The target is a winged helix-turn-helix domain-containing protein from unclassified Actinocorallia.

Target sequence: MSSPERINRTSRVPPYLQLADVLRERIDALMDGELLPSISRLMAEFNVGRGVVRNALAELERDGLVVVEAGVGAFRRPRPPQAAIPAAPGDTVSTRPPTATERRYYDLPPSVSMLVLRRAGQKEDEAYPGDRTVIRITDSPG

Starting nanobody, numbered sequentially along the chain: QVQLQESGGGLVQPGGSLRLSCAASGTGASLDAMGWYRQAPGKERELVASIFSGDLILYAESVEGRFTISRDNVKNTLYLQMNSLKPEDTAMYYCRDFIRKSWGQGTQVTVSS

Backbone model:
Amino acid sequence: MSSPERINRTSRVPPYLQLADVLRERIDALMDGELLPSISRLMAEFNVGRGVVRNALAELERDGLVVVEAGVGAFRRPRPPQAAIPAAPGDTVSTRPPTATERRYYDLPPSVSMLVLRRAGQKEDEAYPGDRTVIRITDSPG
Amino acid sequence: QVQLQESGGGLVQPGGSLRLSCAASGTGASLDAMGWYRQAPGKERELVASIFSGDLILYAESVEGRFTISRDNVKNTLYLQMNSLKPEDTAMYYCRDFIRKSWGQGTQVTVSS
Repeated sequence: MSSPERINRTSRVPPYLQLADVLRERIDALMDGELLPSISRLMAEFNVGRGVVRNALAELERDGLVVVEAGVGAFRRPRPPQAAIPAAPGDTVSTRPPTATERRYYDLPPSVSMLVLRRAGQKEDEAYPGDRTVIRITDSPG
Repeated sequence: QVQLQESGGGLVQPGGSLRLSCAASGTGASLDAMGWYRQAPGKERELVASIFSGDLILYAESVEGRFTISRDNVKNTLYLQMNSLKPEDTAMYYCRDFIRKSWGQGTQVTVSS
């Protein structure tokens, strides 16, 4: 077990962001829908105040990693199904903020960007949600 | 946009049964993390049952053993089977999508002698 349970109070990084980073690693290991420890248990484990825990959870919710629901607690947000989009050498990939329409259409968490694929020789861009898209580079795009 | 539409409420005698349905529709609809809440007159809305990925299910103590939450991912429909109904179960029942933060409009359940 790495020892990330200590919050470094001399760091320029606010405690709630440090806690959020520690919790990301644990969340990666959780099953979809699995509950995180209670706020009180996290306070005790990391020796931090309630506000620090709440702010850390808010960051994780903005990132689309957890959902905080009154009466339930905080749980691992179910991962959306992943889609693989083929690309070839010479294509380009970039990112941009989603439009309001895209955000509603895909139900995107606030911090998620669009992946923009420009295929070599084509005028139009393809845009895909960044939290559920893998761009797979192949030699024979088909 | 995901829309939730409840149905199946009604008037029933104590000891009776009802099955509530919540149809989820619209782009991106899924039943990954869902719940039923209820609100009785003069009271705050309360969680009744929840269901998560991997079929993790949680019930309020007041309904455990009498209510059963389930889902049909093919029909995109959430269910609440309510048995052994009591007058205390009288409330407006709401479907909740925990991820999309969406509510249905509610369906009334009335249990009266």

All structures and binding outcomes here are computed predictions, not measurements.

Q: Does the binder bind the target better with R96->E/R100->H?

A: No, it is predicted to be far worse. In the parent sequence, these CDR3 arginines form salt bridges with target E69 and D107, respectively. The edited binder finds no reliable docking position. Both positive charges are gone, and E96 would plausibly repel E69, though this step cannot separate the two edits.

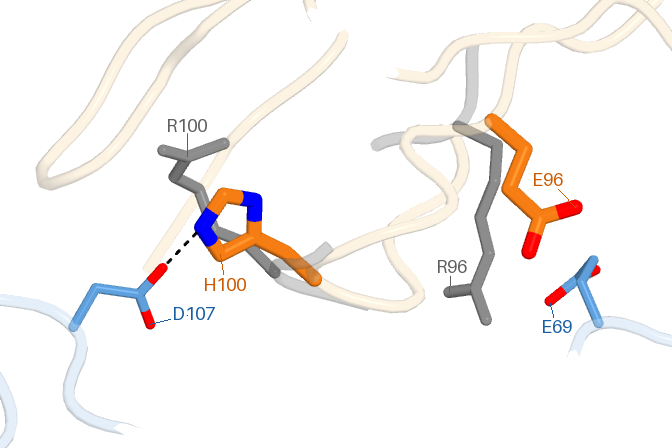
R96->E/R100->H with target E69 and D107, showing old side chains in gray, new ones in orange and target residues in blue. Dashes in these pictures mark polar contacts in a single prediction; a bond that most other predictions lack is treated as absent in the text.

Q: Were the binder to carry T27->R/L56->K, how would it fare?

A: Likely worse than the parent sequence. In CDR1, R27 keeps the threonine's contact with target Y105 and adds hydrogen bonds to the backbone of R104 and Y105. In CDR2, L56 grazes target G33, whereas K56 grazes L35, and binder F52 loses its contact with G33. The added hydrogen bonds bring no net gain.

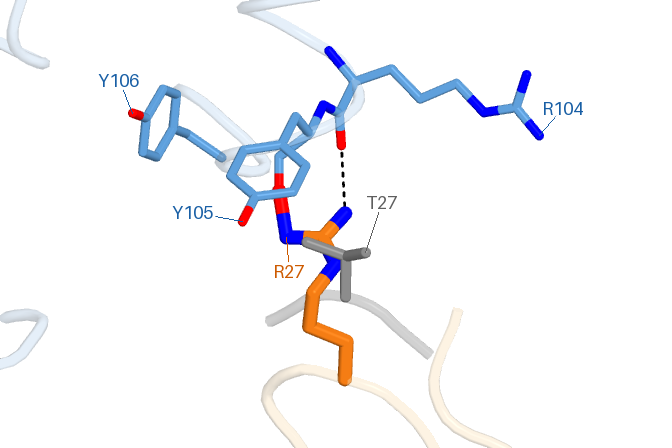
T27->R with target R104, Y105 and Y106.

Q: After L56->A/I99->V, how well does the nanobody bind?

A: Probably better than before, so this becomes the parent sequence. A56 makes no lasting contact, while V99 in CDR3 rests against target F75 as well as P78, which I99 already touches. In CDR2, F52 shifts from target G33 to L35, and S53 gains hydrogen bonds to the backbone of target D32 and G33.

The smaller side chains may let the loops settle more snugly. That seems to outweigh losing binder R100's salt bridge and the hydrogen bond from binder Y37 to the backbone of target A70.

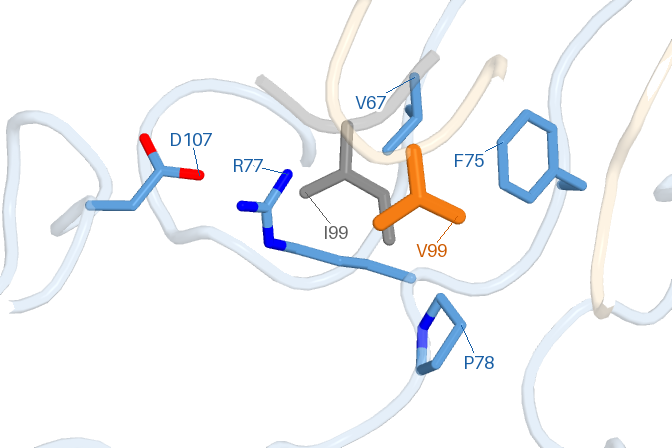
I99->V with target V67, F75, R77, P78 and D107.

Q: Does G54->R/L58->Y improve binding?

A: No, the prediction is worse. In CDR2, G54 brushes target M31, but R54 holds no contact. L58 lightly touches target L35 and V72, and Y58 instead skims G33 and E34. Binder R100 regains its salt bridge, but F52 slips back from L35 to G33 and S53 loses both new hydrogen bonds. The extra bulk probably unseats CDR2.

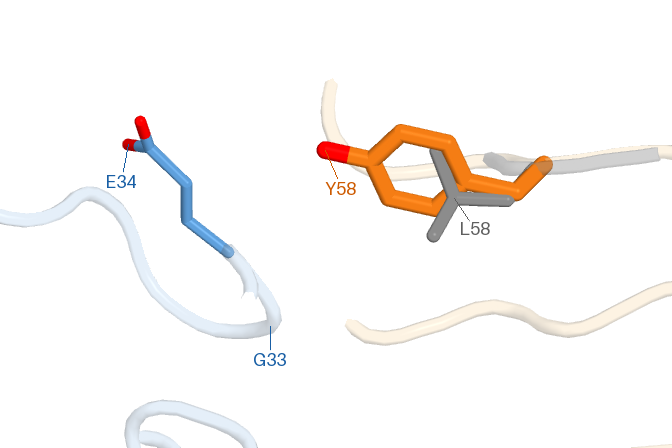
L58->Y with target G33 and E34, the old binder superimposed on the new pose.

Q: How would the binder fare with R96->K?

A: Likely better, and K96 is carried forward. Both residues form a salt bridge with target E69, so the contacts don't explain the gain. Lysine's smaller charged tip may simply fit this spot more easily.

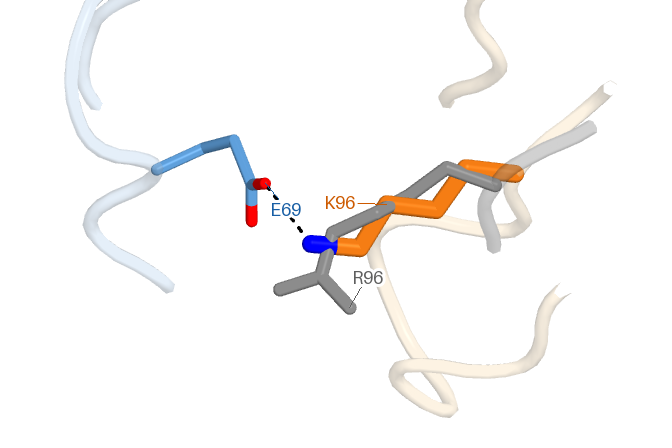
R96->K with target E69.

Q: How well does it bind after A33->V/K96->R?

A: Probably less well than before. In CDR1, V33 keeps the alanine's contact with target F75 and adds G33, while R96 still pairs with E69. Binder Y37 gains a hydrogen bond to E69, binder K101 moves from E69 to E61, and binder D32 loses target P78. Undoing the favorable lysine edit could explain the decline, so the valine's effect is unclear.

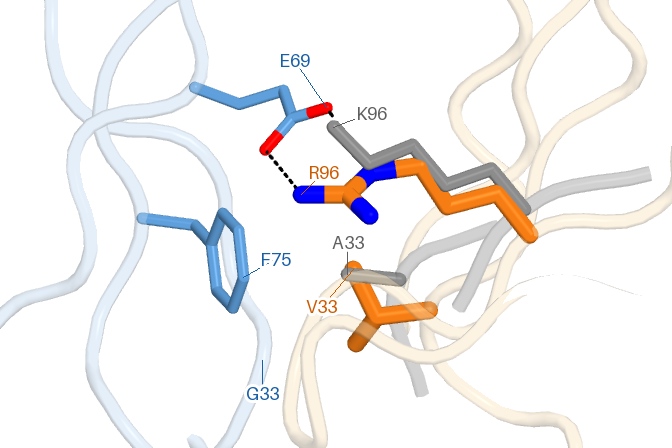
A33->V/K96->R with target G33, E69 and F75.

Q: Is binding better with K101->R?

A: No, it is predicted to be about the same, and the parent sequence keeps K101. This CDR3 position trades a salt bridge with target E69 for one with E61, while binder Y37 hydrogen-bonds to E69. With two glutamates in reach, either positive side chain apparently finds a partner.

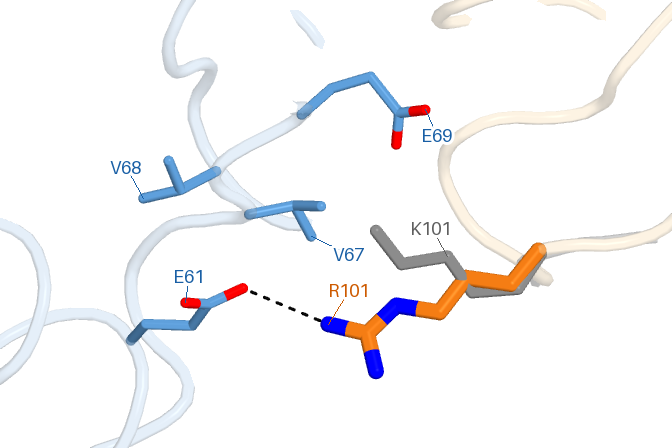
K101->R with target E61, V67, V68 and E69.

Q: Were the binder to carry V99->F, how would it compare?

A: Likely worse than the parent sequence. F99 keeps the valine's contacts with target F75 and P78 and also reaches R77, and binder Y37 bonds to E69. However, binder D32 loses its hold on target P78, so the larger ring may gain its contact at a neighbor's expense.

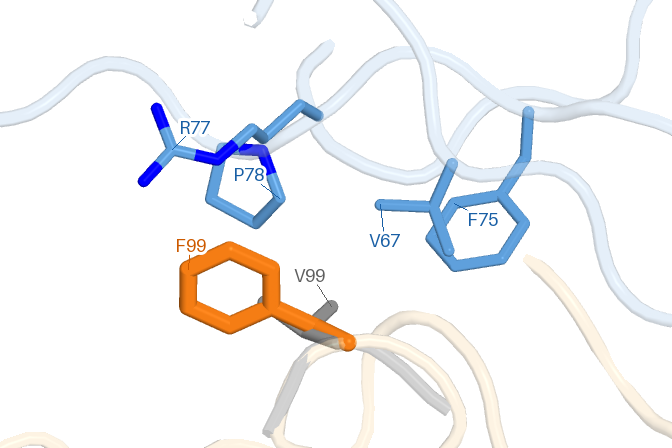
V99->F with target V67, F75, R77 and P78.

Q: After S53->Y/K101->H, how well does the nanobody bind?

A: Probably far less well. Like the serine, Y53 lies against target M31, G33 and E34, but it lacks both hydrogen bonds to the backbone of target D32 and G33. H101, mostly uncharged at neutral pH, gives up the salt bridge with E69 and only brushes E61 and V67. Two polar anchors disappear together, and a hydrogen bond from binder Y37 to E69 does not compensate.

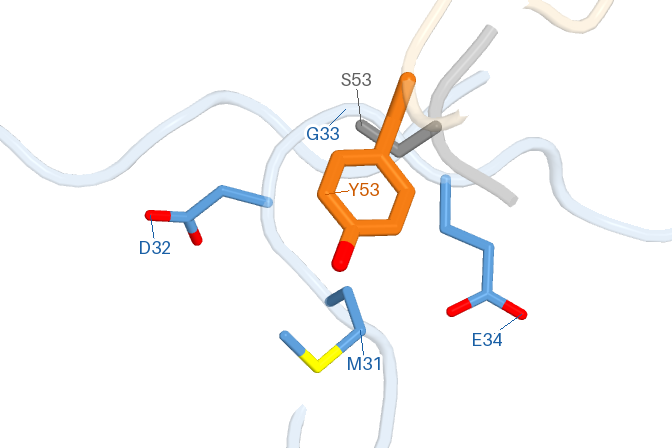
S53->Y with target M31, D32, G33 and E34.

Q: Does the binder do better with A33->S/S53->I?

A: No, it is predicted to do far worse, and the modelled complex is too uncertain to read contacts from. Serine puts a polar group where A33 meets the ring of target F75. Isoleucine is branched and has no hydroxyl to offer the target backbone around D32. Either could be responsible.

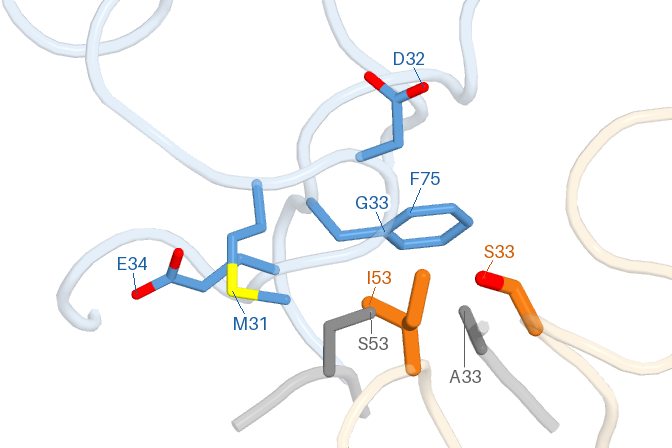
A33->S/S53->I with target M31, D32, G33, E34 and F75.

Q: How would it fare with L58->F/K96->R?

A: Likely far worse, with no dependable binding mode. In the parent sequence, L58 sits at the edge of target L35 and V72, and K96 pairs with E69. Earlier designs dock with R96, so suspicion falls on the bulkier F58 or on the combination. The decline with Y58 points the same way, though neither ring is tested alone.

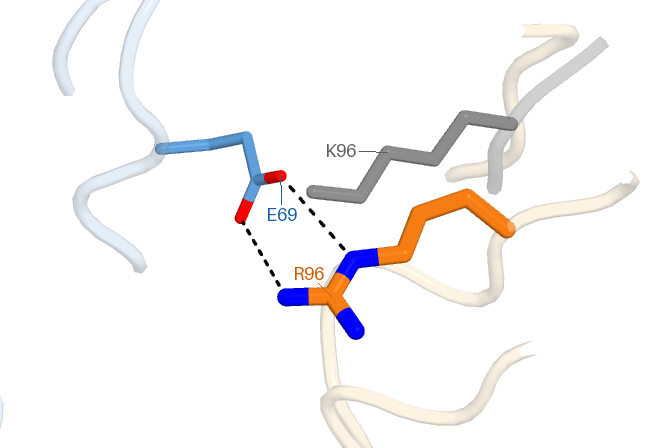
K96->R with target E69.

Q: How well does it bind after D32->Y/V99->F?

A: Probably better than before, and both edits enter the parent sequence. Binder D32 touches target P78, whereas Y32 lies against both P78 and target D32. F99 again adds R77 to its contacts with F75 and P78, and binder A56 now meets target L35.

Since V99->F alone is predicted to hurt this same parent, the tyrosine makes the difference. Its ring plausibly holds the proline where aspartate lets go, and it removes a negative charge near target D32. Whether Y32 would help without F99 is untested.

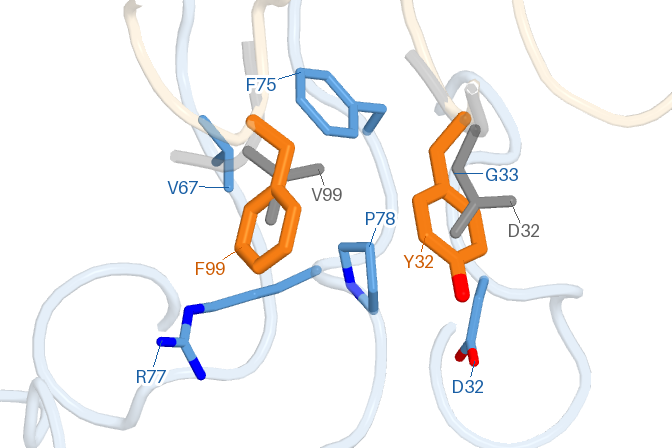
D32->Y/V99->F with target D32, G33, V67, F75, R77 and P78.

Q: Does F52->W/S53->Y make a better binder?

A: No, the computed result is far worse. W52 touches the same target residues as F52: L35, V72 and F75. Y53 spreads across target M31, G33 and E34 and keeps the main-chain hydrogen bond with G33, but loses the one to target D32. Binder A56 also leaves L35. Two enlarged neighbors may be more than CDR2 can fit against this surface.

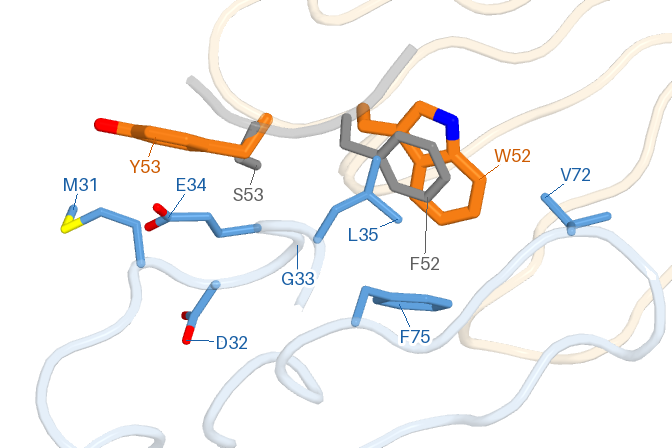
F52->W/S53->Y with target M31, D32, G33, E34, L35, V72 and F75.

Q: Were the binder to carry Y32->D/F99->I, how would it fare?

A: Likely far worse. Back as aspartate, binder position 32 loses target P78 and only grazes target D32 and G33. I99 keeps F75 and P78 but falls short of R77, and binder A56 loses L35. This supports the idea that the two rings work well together around P78.

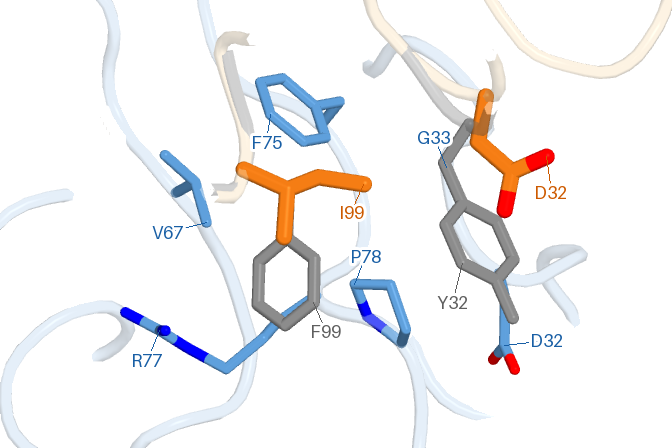
Y32->D/F99->I with target D32, G33, V67, F75, R77 and P78.

Q: After F98->V, how well does the nanobody bind?

A: Probably less well. In CDR3, F98 spans target E69, V72 and F75, while the shorter valine misses V72. Binder L58 gains a contact with target L35, but that apparently cannot replace the ring's coverage of the hydrophobic strand surface.

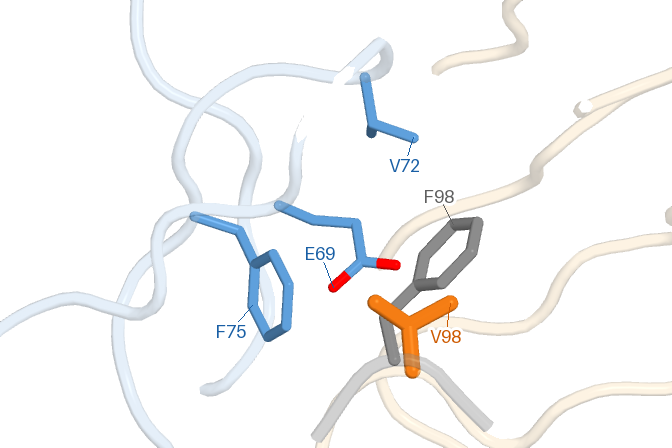
F98->V with target E69, V72 and F75.

Q: Is binding better with F52->I?

A: No, it is predicted to be far worse. F52 covers target L35, V72 and F75, whereas I52 keeps only F75 and picks up G33. Binder S53 loses its main-chain hydrogen bond with G33, and A56 loses L35. New contacts with target E69 and E61 do not make up for this. The flat ring seems to both cover the patch and position the rest of CDR2.

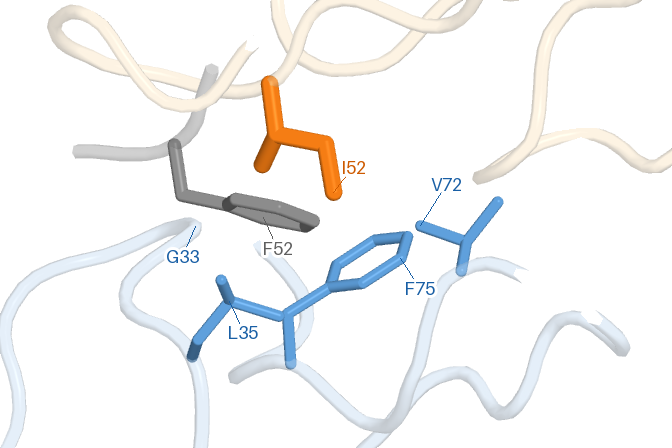
F52->I with target G33, L35, V72 and F75.

The best design overall carries D32->Y/L56->A/R96->K/I99->F relative to the start. It is predicted to bind far better, with a confidently modelled interface.

Final sequence: QVQLQESGGGLVQPGGSLRLSCAASGTGASLYAMGWYRQAPGKERELVASIFSGDAILYAESVEGRFTISRDNVKNTLYLQMNSLKPEDTAMYYCKDFFRKSWGQGTQVTVSS

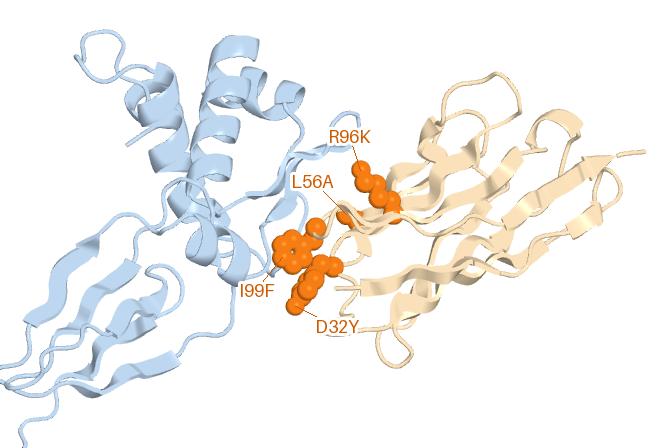
The final complex, with the target in pale blue, the binder in pale orange and side chains that differ from the start as orange spheres.

For this target, the predictions favor hydrophobic coverage of its L35, V72 and F75. Binder F52 and F98 provide the core, supported by A33, A56 and framework L47. Around target P78, they favor the binder's Y32 and F99 as a pair. Polar anchors complete the interface: a small S53 that hydrogen-bonds to the target backbone at D32 and G33, and positive charges facing its glutamates, with lysine preferred at binder position 96 and lysine or arginine at 101.

The predictions argue against shrinking F52 or F98, or installing F99 while keeping binder D32. Designs that add bulk at CDR2 positions 53, 54 or 58, or remove positive charge from CDR3, also fare poorly, although those edits are only tested in pairs. Extra contacts at the margins appear to matter less than keeping the rings and polar anchors seated together.